# Side-chain swaps in an antibody Fv against an ArsC family protein

The surface covered by the binder, an antibody Fv, lay across a helical stretch and neighbouring loops of an ArsC family protein from the Terrabacteria group. All structures and binding effects described here were computational predictions, not measurements.

Target sequence: MRILIGLKRCSTCKNVEKILKDKNLVYEYREIDKHRPTKDELSAWAKNYGVPLSKLFNTSGVIYREQHLAERRKSMSEDEQIELLAGNGMLVKRPILLSDEPGEPSILVGRDISKKIDAANAVSTAKN

Starting binder: VH: EVQLVESGGGLVQPGGSLRLSCAASEILVSDYEMRWVRQAPGKGLEWVSDIFSSGKTDYADSVKGRFSISRDNSKNTMYLQMSDLRAEDTAVYYCARIRGDDDPDREVWGQGTTVTVSS VL: DIQMTQSPASLSASVGDRVTISCQASQDIEILLNWYQHKPGRAPKLLIFDTDVLETGVPSRFSGSGSGTHFTLTISSLQPEDIATYYCLQTYSIPPTFGGGTKVEIK

In silico complex, binder last:
């Protein structure tokens, strides 16, 4: 089971969808602004899967710049930062690919998605 | 086609004031993050100020307290009010509409307007 | 403030040459680095945003790479219309800051 979390209008998210479809990889789509990541999910990604909080923030986003979050985060606890992310799905980095498939990373974020999926499949198929 | 046209540049004495305008076509200025960037003679590009769609503003330290960015939605125009002008403010001033998060539209710049601060 | 250092300050190359321009940040800016082209008498033009994403209408001979503190702009085959000054811009924190520019000329 794969879940792609993103926005339909986002060009990076569209590119990842194209890669998944071209490789016939089955996935469900979750819209980040309508079904935003919960506090428990964000906490698990940061603490259990070891995703750095800096990678979970949409640091190139308008909200991030407008609120000066690069500076503000320096004085915030991990739980405070998770609360910010849980309160606004548009502040969360997109796309996010979740997977429980054997041999696949449990979570990939942003640009790592296309790189890791391509690399893994290229090695797997090159021996045929 | 989206266009930005700057105006209001000219020659002004030190301590003087000037208002630059950035008139937009085919977009609403209020929908976007907008920016002023300047280039002094023989120098590189320098960020001056931003205004966000919310109306929140940011300024370079070199212009804080002297410059004010604003917009008039009825005229679809962004402004830079410059006060207490100094020789180091001499530059070509560009306005730009900045690309949003998921905005497919390209970043757009105007052609610039020249400000000369000289006695 | 984050200081951006470009190198070289200027270069000359022949049409068809591969050109590489470097930009160094004084601290980690992740991938939040844009490249601009500025021709005399013209508006600056965004070429690449977020390190390696080409803006609409930019020729594919332009590419970007890097992360953290070191970034490059590459022109795979220099063309006469590429004569310009190139600037990097970090968008990681306020104030956004430009590099000092790299002037590219044809031999």
């Amino acid at each position: 089971m794969r879940i792609l979390i993103g926005l339909k209008r986002c060009s990076t998210c569209k590119n990842v969808e194209k890669i998944l479809k071209d490789k016939n990889l089955v996935y469900e789509y979750r819209e980040i602004d309508k079904h935003r990541p919960t506090k428990d999910e964000l906490s698990a990604w940061a603490k259990n899967y070891g995703v750095p909080l800096s990678k979970l923030f949409n640091t190139s986003g308008v909200i991030y710049r407008e609120q000066h979050l690069a500076e503000r985060r320096k004085s915030m606890s991990e739980d405070e930062q998770i609360e910010l992310l849980a309160g606004n799905g548009m502040l969360v980095k997109r796309p996010i690919l979740l997977s429980d498939e054997p041999g696949e990373p449990s979570i990939l974020v942003g640009r790592d998605i296309s790189k890791k999926i391509d690399a893994a499949n290229a090695v797997s198929t090159a021996k045929n | 086609e989206v266009q930005l046209v700057e105006s209001g540049g000219g020659l002004v004495q030190p301590g003087g004031s000037l208002r630059l305008s950035c008139a937009a076509s085919e977009i609403l200025v209020s929908d976007y993050e907008m920016r002023w960037v300047r280039q002094a003679p023989g120098k590189g590009l320098e960020w001056v100020s931003d205004i966000f769609s919310s109306g929140k503003t940011d300024y370079a330290d070199s212009v804080k307290g002297r410059f004010s960015i604003s917009r008039d939605n009825s005229k679809n125009t962004m402004y830079l009010q410059m006060s207490d002008l100094r020789a180091e403010d001499t530059a070509v001033y560009y306005c730009a509409r900045i690309r949003g998060d998921d905005d497919p539209d390209r970043e757009v710049w105007g052609q610039g307007t020249t400000v000369t601060v000289s006695s | 403030d984050i200081q951006m250092t470009q190198s070289p300050a200027s270069l000359s190359a022949s049409v068809g040459d591969r050109v590489t321009i470097s930009c160094q940040a004084s601290q980690d800016i992740e991938i939040l680095l844009n490249w601009y082209q500025h021709k005399p008498g013209r508006a600056p033009k965004l070429l690449i945003f977020d390190t390696d994403v080409l803006e609409t209408g930019v020729p594919s001979r332009f590419s970007g790479s890097g992360s953290g503190t070191h970034f490059t702009l590459t022109i795979s085959s220099l063309q006469p219309e590429d004569i310009a000054t190139y600037y990097c811009l970090q968008t990681y924190s306020i104030p956004p800051t430009f590099g000092g520019g790299t002037k590219v000329e044809i031999k």

Binder residues are marked HC (heavy chain) or LC (light chain), and unmarked residues belong to the target. Numbering runs sequentially along each chain rather than by an antibody scheme. Each mutant was built on and compared with the template, the best design up to that point.

## Around Thr59, Glu66 and His68

The first mutant combined HC Ile98 to Trp with LC Glu30 to His. The isoleucine had grazed Arg65, and the glutamate had hydrogen-bonded to Thr59. With these swaps, the binder was predicted to rank far below the template. HC Trp98 still only grazed Arg65, while LC His30 brushed the target's Ser54. The lost hydrogen bond and the added bulk may both have contributed.

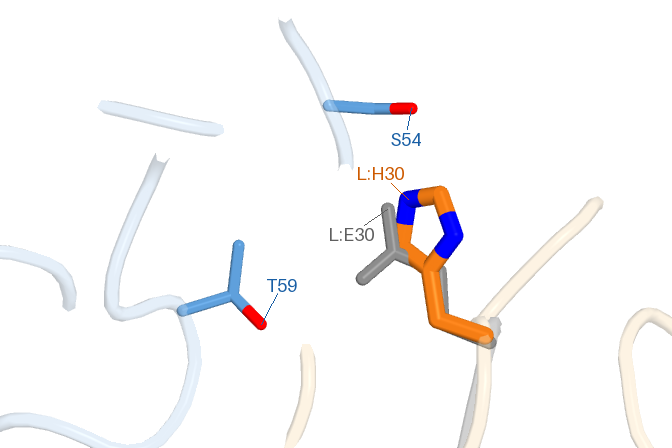
LC Glu30 to His near target Ser54 and Thr59, with the old side chain gray, the new one orange and target residues blue. Only one of the repeated predictions is pictured each time, with dashes for its possible hydrogen bonds; a bond that most other predictions lack is treated as absent in the text.

HC Ser54 to Asn and LC Ile94 to Arg replaced a hydrogen-bond partner of Glu66 and a side chain resting on His68. Set against the template, predicted binding was far inferior. No reliable pose emerged, so the contacts offered no explanation.

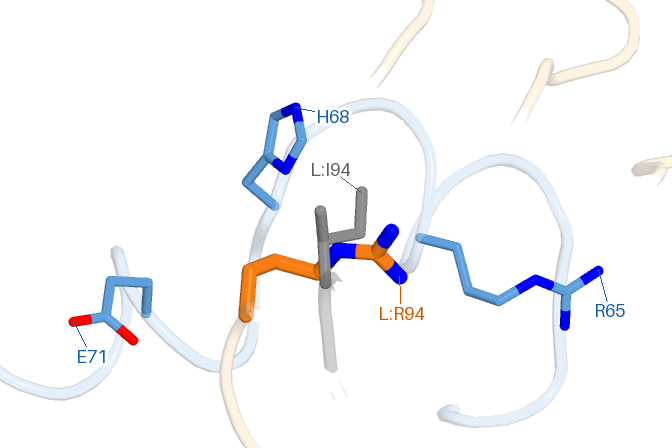
LC Ile94 to Arg, with Arg65, His68 and Glu71.

HC Phe52 to Pro was paired with HC Asp58 to Ile. The ring had lain against Val62, Arg65 and Glu66, and the aspartate had hydrogen-bonded to His68. The swaps brought a steep decline in predicted binding. The complex could not be modelled with confidence, plausibly because a broad packing surface and a polar partner were removed together.

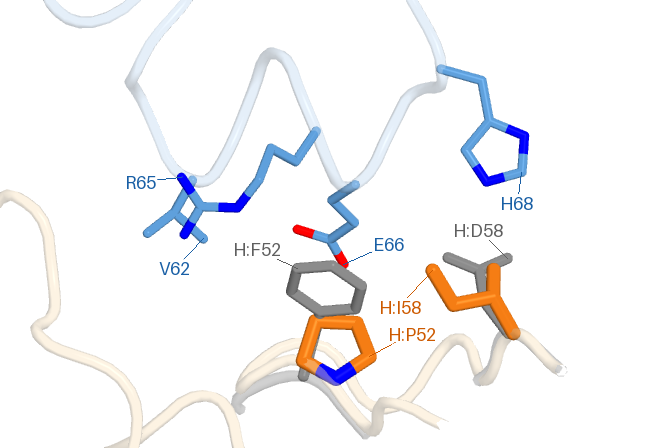
HC Phe52 to Pro and HC Asp58 to Ile, laid onto the earlier pose beside Val62, Arg65, Glu66 and His68.

HC Lys56 to Ser accompanied HC Asp58 to Leu. The lysine had packed against Glu66 and bonded to its backbone, next to the aspartate's bond with His68. This binder was expected to rank far below the template. HC Ser56 still bonded to Glu66, but HC Leu58 hardly reached His68, and HC Asp102 left Cys10. Leucine's inability to hydrogen-bond to the histidine was a likely factor.

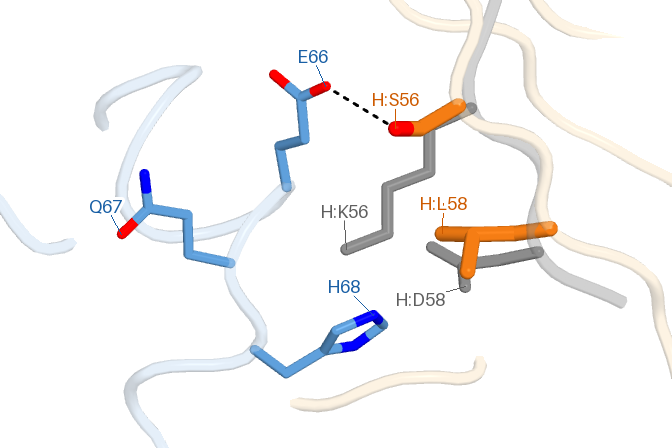
HC Lys56 to Ser and HC Asp58 to Leu, with Glu66, Gln67 and His68.

## The target loops and the helix face

HC Asp102 to Gln and LC Leu32 to His altered two loop contacts. The aspartate had met Arg9 and Cys10 and formed a salt bridge with Arg94, while the leucine had covered Thr59 and Ser60. Modelled binding proved far inferior to the template's. HC Gln102 only skimmed Arg9, and LC His32 bonded to Thr59. New contacts from nearby CDR-H3 residues apparently did not compensate for losing an acid in this arginine-rich patch.

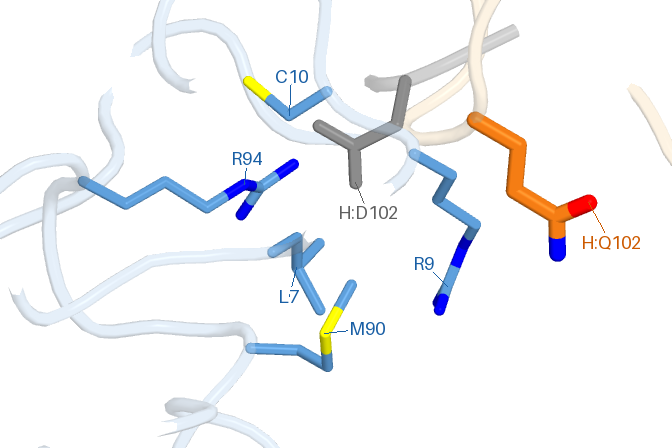
HC Asp102 to Gln, with Leu7, Arg9, Cys10, Met90 and Arg94.

HC Ser54 to Pro removed the hydroxyl bonded to Glu66, and LC Phe49 to Leu changed a framework residue that grazed Arg111. The result was a large drop in predicted binding. The proline scarcely met Glu66, and the leucine had no stable contact. Proline cannot donate a hydrogen bond and restricts the backbone, either of which could have mattered.

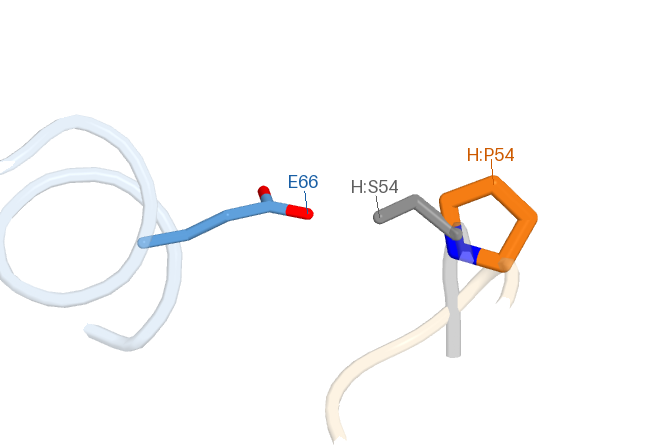
HC Ser54 to Pro beside Glu66.

HC Lys56 to Arg and LC Ile94 to Phe changed residues that lay against Glu66 and His68, respectively. With this pair, the binder was predicted to rank above the template, and it became the new template. HC Arg56 kept the packing and backbone bond and added a salt bridge to Glu66. LC Phe94 packed against His68, and its backbone bonded to Glu71. Either may have helped, and together they were favored even though HC Arg35 now sat near the like-charged Arg65.

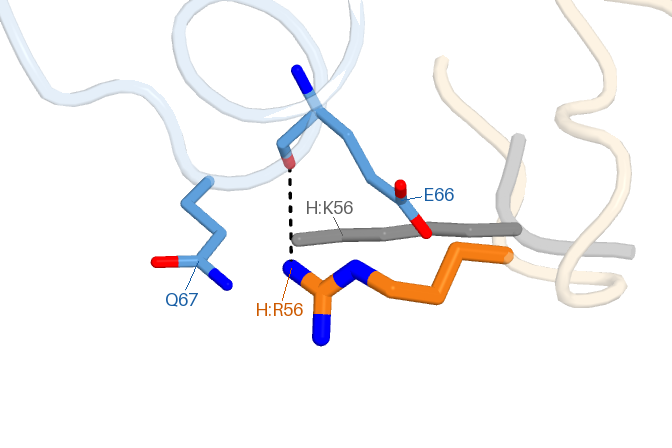
HC Lys56 to Arg, with Glu66 and Gln67.

HC Phe52 to Trp enlarged the ring over Val62, Arg65 and Glu66, while LC Leu32 to Asn put an amide against Thr59 and Ser60. Predicted binding was superior, and both swaps were carried forward into the template. HC Trp52 covered the same residues, and LC Asn32 hydrogen-bonded to the side chain and backbone of Thr59. A broader ring and a better polar match may have outweighed the loss of the HC Asp101 salt bridge to Arg94 and the LC Phe94 bond to Glu71.

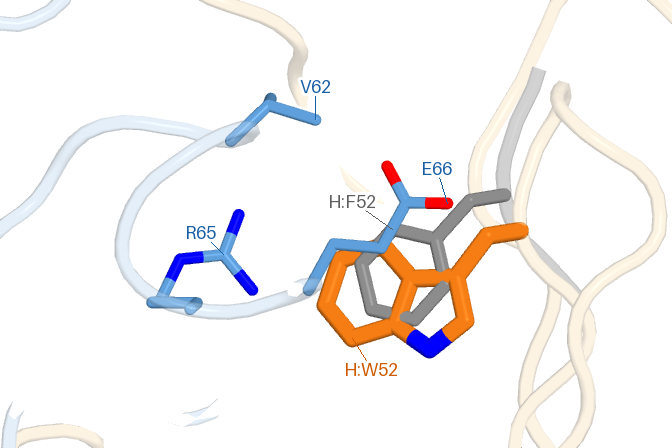
HC Phe52 to Trp, with Val62, Arg65 and Glu66.

## From Arg65 to Glu71

HC Glu33 to Lys and LC Ser93 to Arg replaced a salt-bridge partner of Arg65 and a hydrogen-bond partner of Glu71. Introducing them caused a sharp decline in predicted binding. No dependable pose was obtained, though repulsion between the new lysine and Arg65 was a plausible cause.

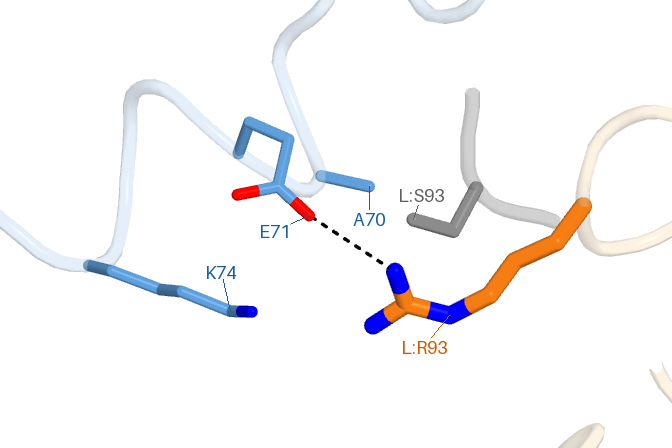
LC Ser93 to Arg, with Ala70, Glu71 and Lys74.

HC Asp58 to His and LC Ser93 to Tyr changed the residues bonded to His68 and Glu71. The mutant was computed to rank far below the template. HC His58 held no lasting contact, LC Tyr93 lay against Ala70 and Glu71, and HC Asp101 moved off Val62. The added packing probably could not replace the lost hydrogen bonds.

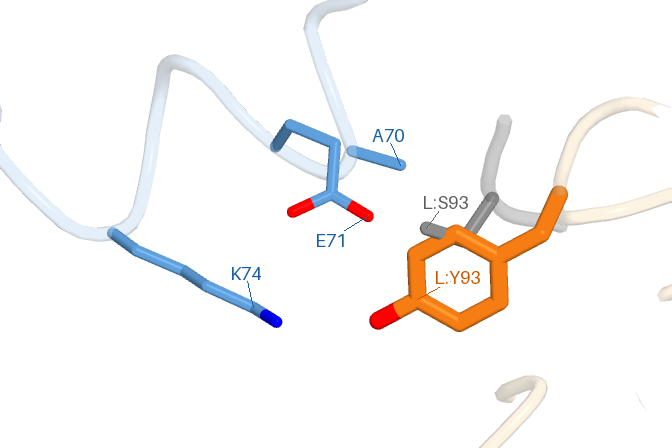
LC Ser93 to Tyr, with Ala70, Glu71 and Lys74.

HC Arg56 to Lys restored the original residue beside Glu66, and LC Phe94 to Thr removed the ring on His68. Predicted binding was indistinguishable from that of the template, which was retained. The lysine kept the bond to the Glu66 backbone, and the threonine touched His68 and bonded through its backbone to Glu71. Neither arginine nor an aromatic ring therefore seemed essential in this background.

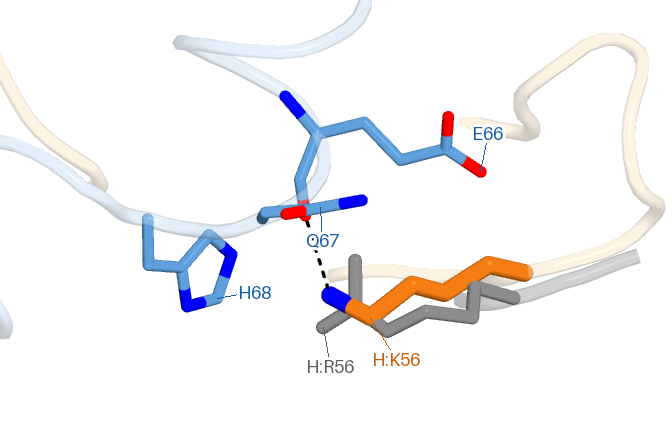
HC Arg56 to Lys, with Glu66, Gln67 and His68.

HC Arg56 to Lys was then paired with LC Phe94 to Tyr, at the same Glu66 and His68 contacts. This produced no real shift in predicted binding, and the template stood. Both new residues preserved the old contacts, and the tyrosine's backbone reached Glu71. Light-chain bonds lost at Thr59 may have been offset by new ones at Ser60.

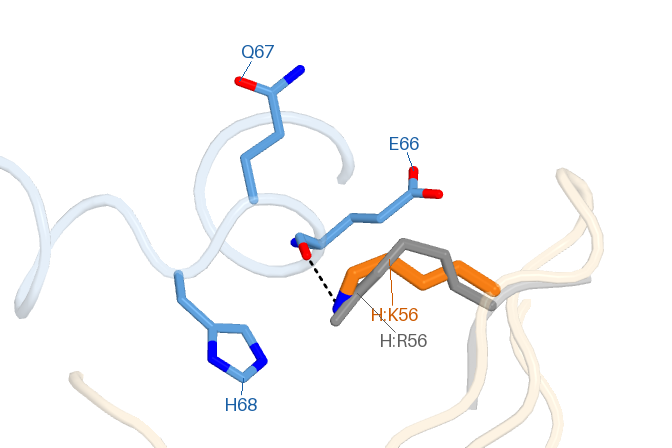
HC Arg56 to Lys from the mutant carrying LC Tyr94, with Glu66, Gln67 and His68.

## The Val62, His68 and Arg111 sites

HC Arg56 to Phe, beside Glu66, was combined with HC Asp101 to Glu. The aspartate had nestled against Gly61 and Val62, bonding to the Val62 backbone. This binder was predicted to rank far below the template. Its pose was uncertain, leaving open whether the longer acid or the ring was responsible.

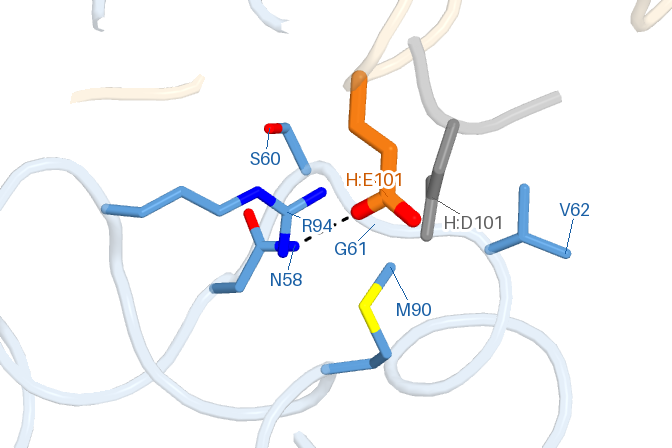
HC Asp101 to Glu, with Asn58, Ser60, Gly61, Val62, Met90 and Arg94.

HC Asp58 to Glu lengthened the partner of His68, and LC Thr51 to Val changed a residue that brushed Arg111. Against the template, modelled binding was inferior. HC Glu58 still bonded to His68, but LC Val51 made no steady contact and LC Glu30 lost Thr59. The longer acid may have disturbed the fit.

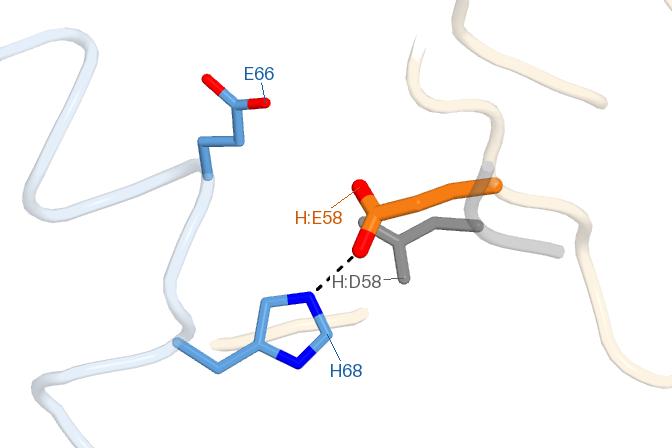
HC Asp58 to Glu, with Glu66 and His68.

HC Asp58 to Glu, at His68, was also tested with LC Tyr92 to Leu, which replaced a ring resting on Ala70. The pair gave a decline in predicted binding. The His68 bond survived and the leucine reached Thr59 and Ala70, while HC Asp101 exchanged Val62 for Asn58 and Arg94. The shared glutamate was a suspect in both declines, although it was never tested alone.

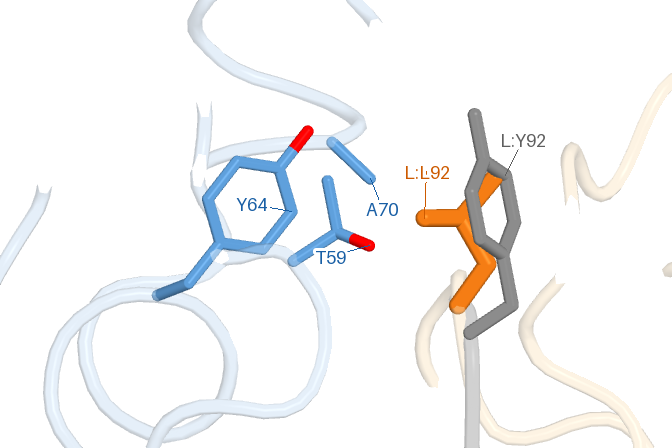
LC Tyr92 to Leu, with Thr59, Tyr64 and Ala70.

HC Arg56 to Val shortened the residue bonded to Glu66, and LC Asp52 to Gln neutralized a salt-bridge partner of Arg111. The binder was expected to rank alongside the template, which was kept. The valine barely met Glu66, and the glutamine simply rested on Arg111, suggesting that both original interactions contributed little.

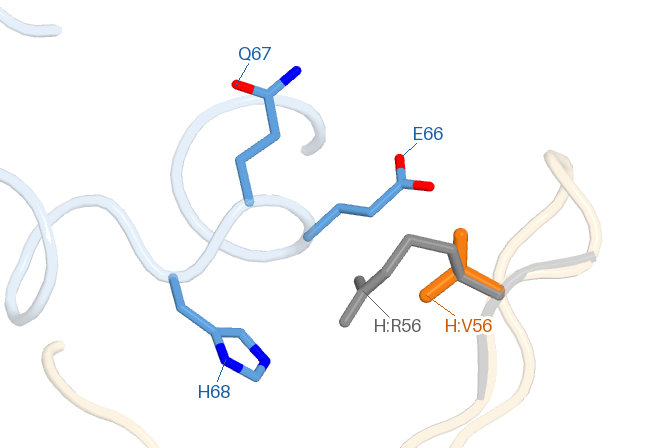
HC Arg56 to Val, with Glu66, Gln67 and His68.

HC Ser54 to Arg and HC Asp101 to Leu replaced the residues bonded to Glu66 and the Val62 backbone. Predicted binding was far inferior to the template's. The pose shifted, with HC Arg54 only grazing Glu66, HC Leu101 lying against Ser60, and light-chain bonds to Thr59 lost. The small polar residues had probably helped position the binder.

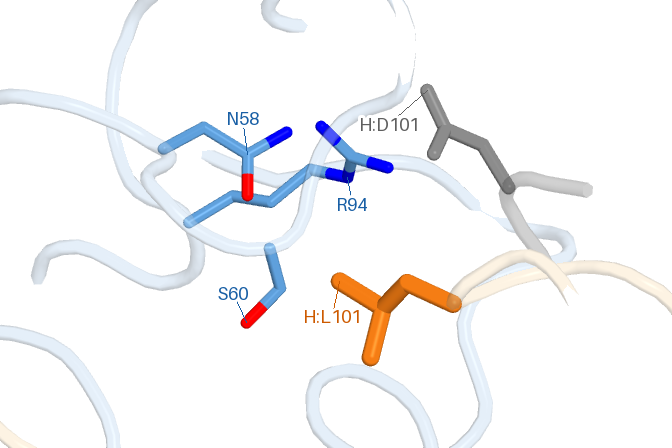
HC Asp101 to Leu, with the old binder laid onto the new pose near Asn58, Ser60 and Arg94.

## The interface as a whole

The best design carried HC Phe52 to Trp, HC Lys56 to Arg, LC Leu32 to Asn and LC Ile94 to Phe. It was predicted to bind better than the start, with a confidently modelled interface.

Final binder: VH: EVQLVESGGGLVQPGGSLRLSCAASEILVSDYEMRWVRQAPGKGLEWVSDIWSSGRTDYADSVKGRFSISRDNSKNTMYLQMSDLRAEDTAVYYCARIRGDDDPDREVWGQGTTVTVSS VL: DIQMTQSPASLSASVGDRVTISCQASQDIEINLNWYQHKPGRAPKLLIFDTDVLETGVPSRFSGSGSGTHFTLTISSLQPEDIATYYCLQTYSFPPTFGGGTKVEIK

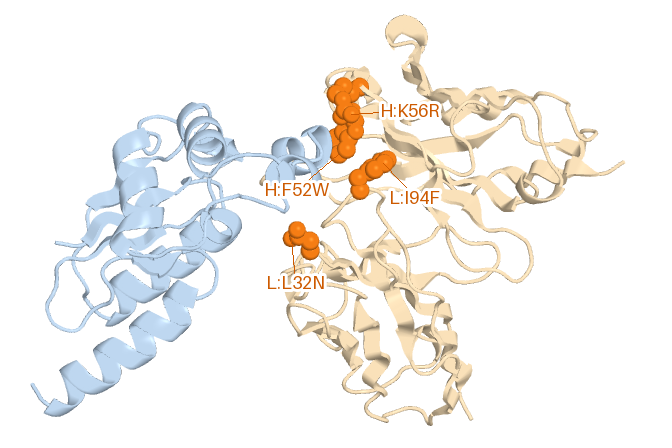
The final complex, with the target pale blue, the binder pale orange and the changed side chains as orange spheres.

Because all swaps came in pairs, single-position preferences remained inferences. The predictions favored a large aromatic at HC 52 over Val62, Arg65 and Glu66, and an amide at LC 32 against Thr59. They favored small polar partners: HC Ser54 for Glu66, HC Asp58 for His68, HC Asp101 for the Val62 backbone and LC Ser93 for Glu71. Acids were preferred at HC 33 facing Arg65, HC 102 facing Arg94 and LC 30 facing Thr59.

HC 56, LC 52 and LC 94 appeared more tolerant. The predictions argued against proline in CDR-H2, a positive charge facing Arg65, and longer or hydrophobic replacements for the short serines and aspartates along Val62 to Glu71, even when the charge was preserved.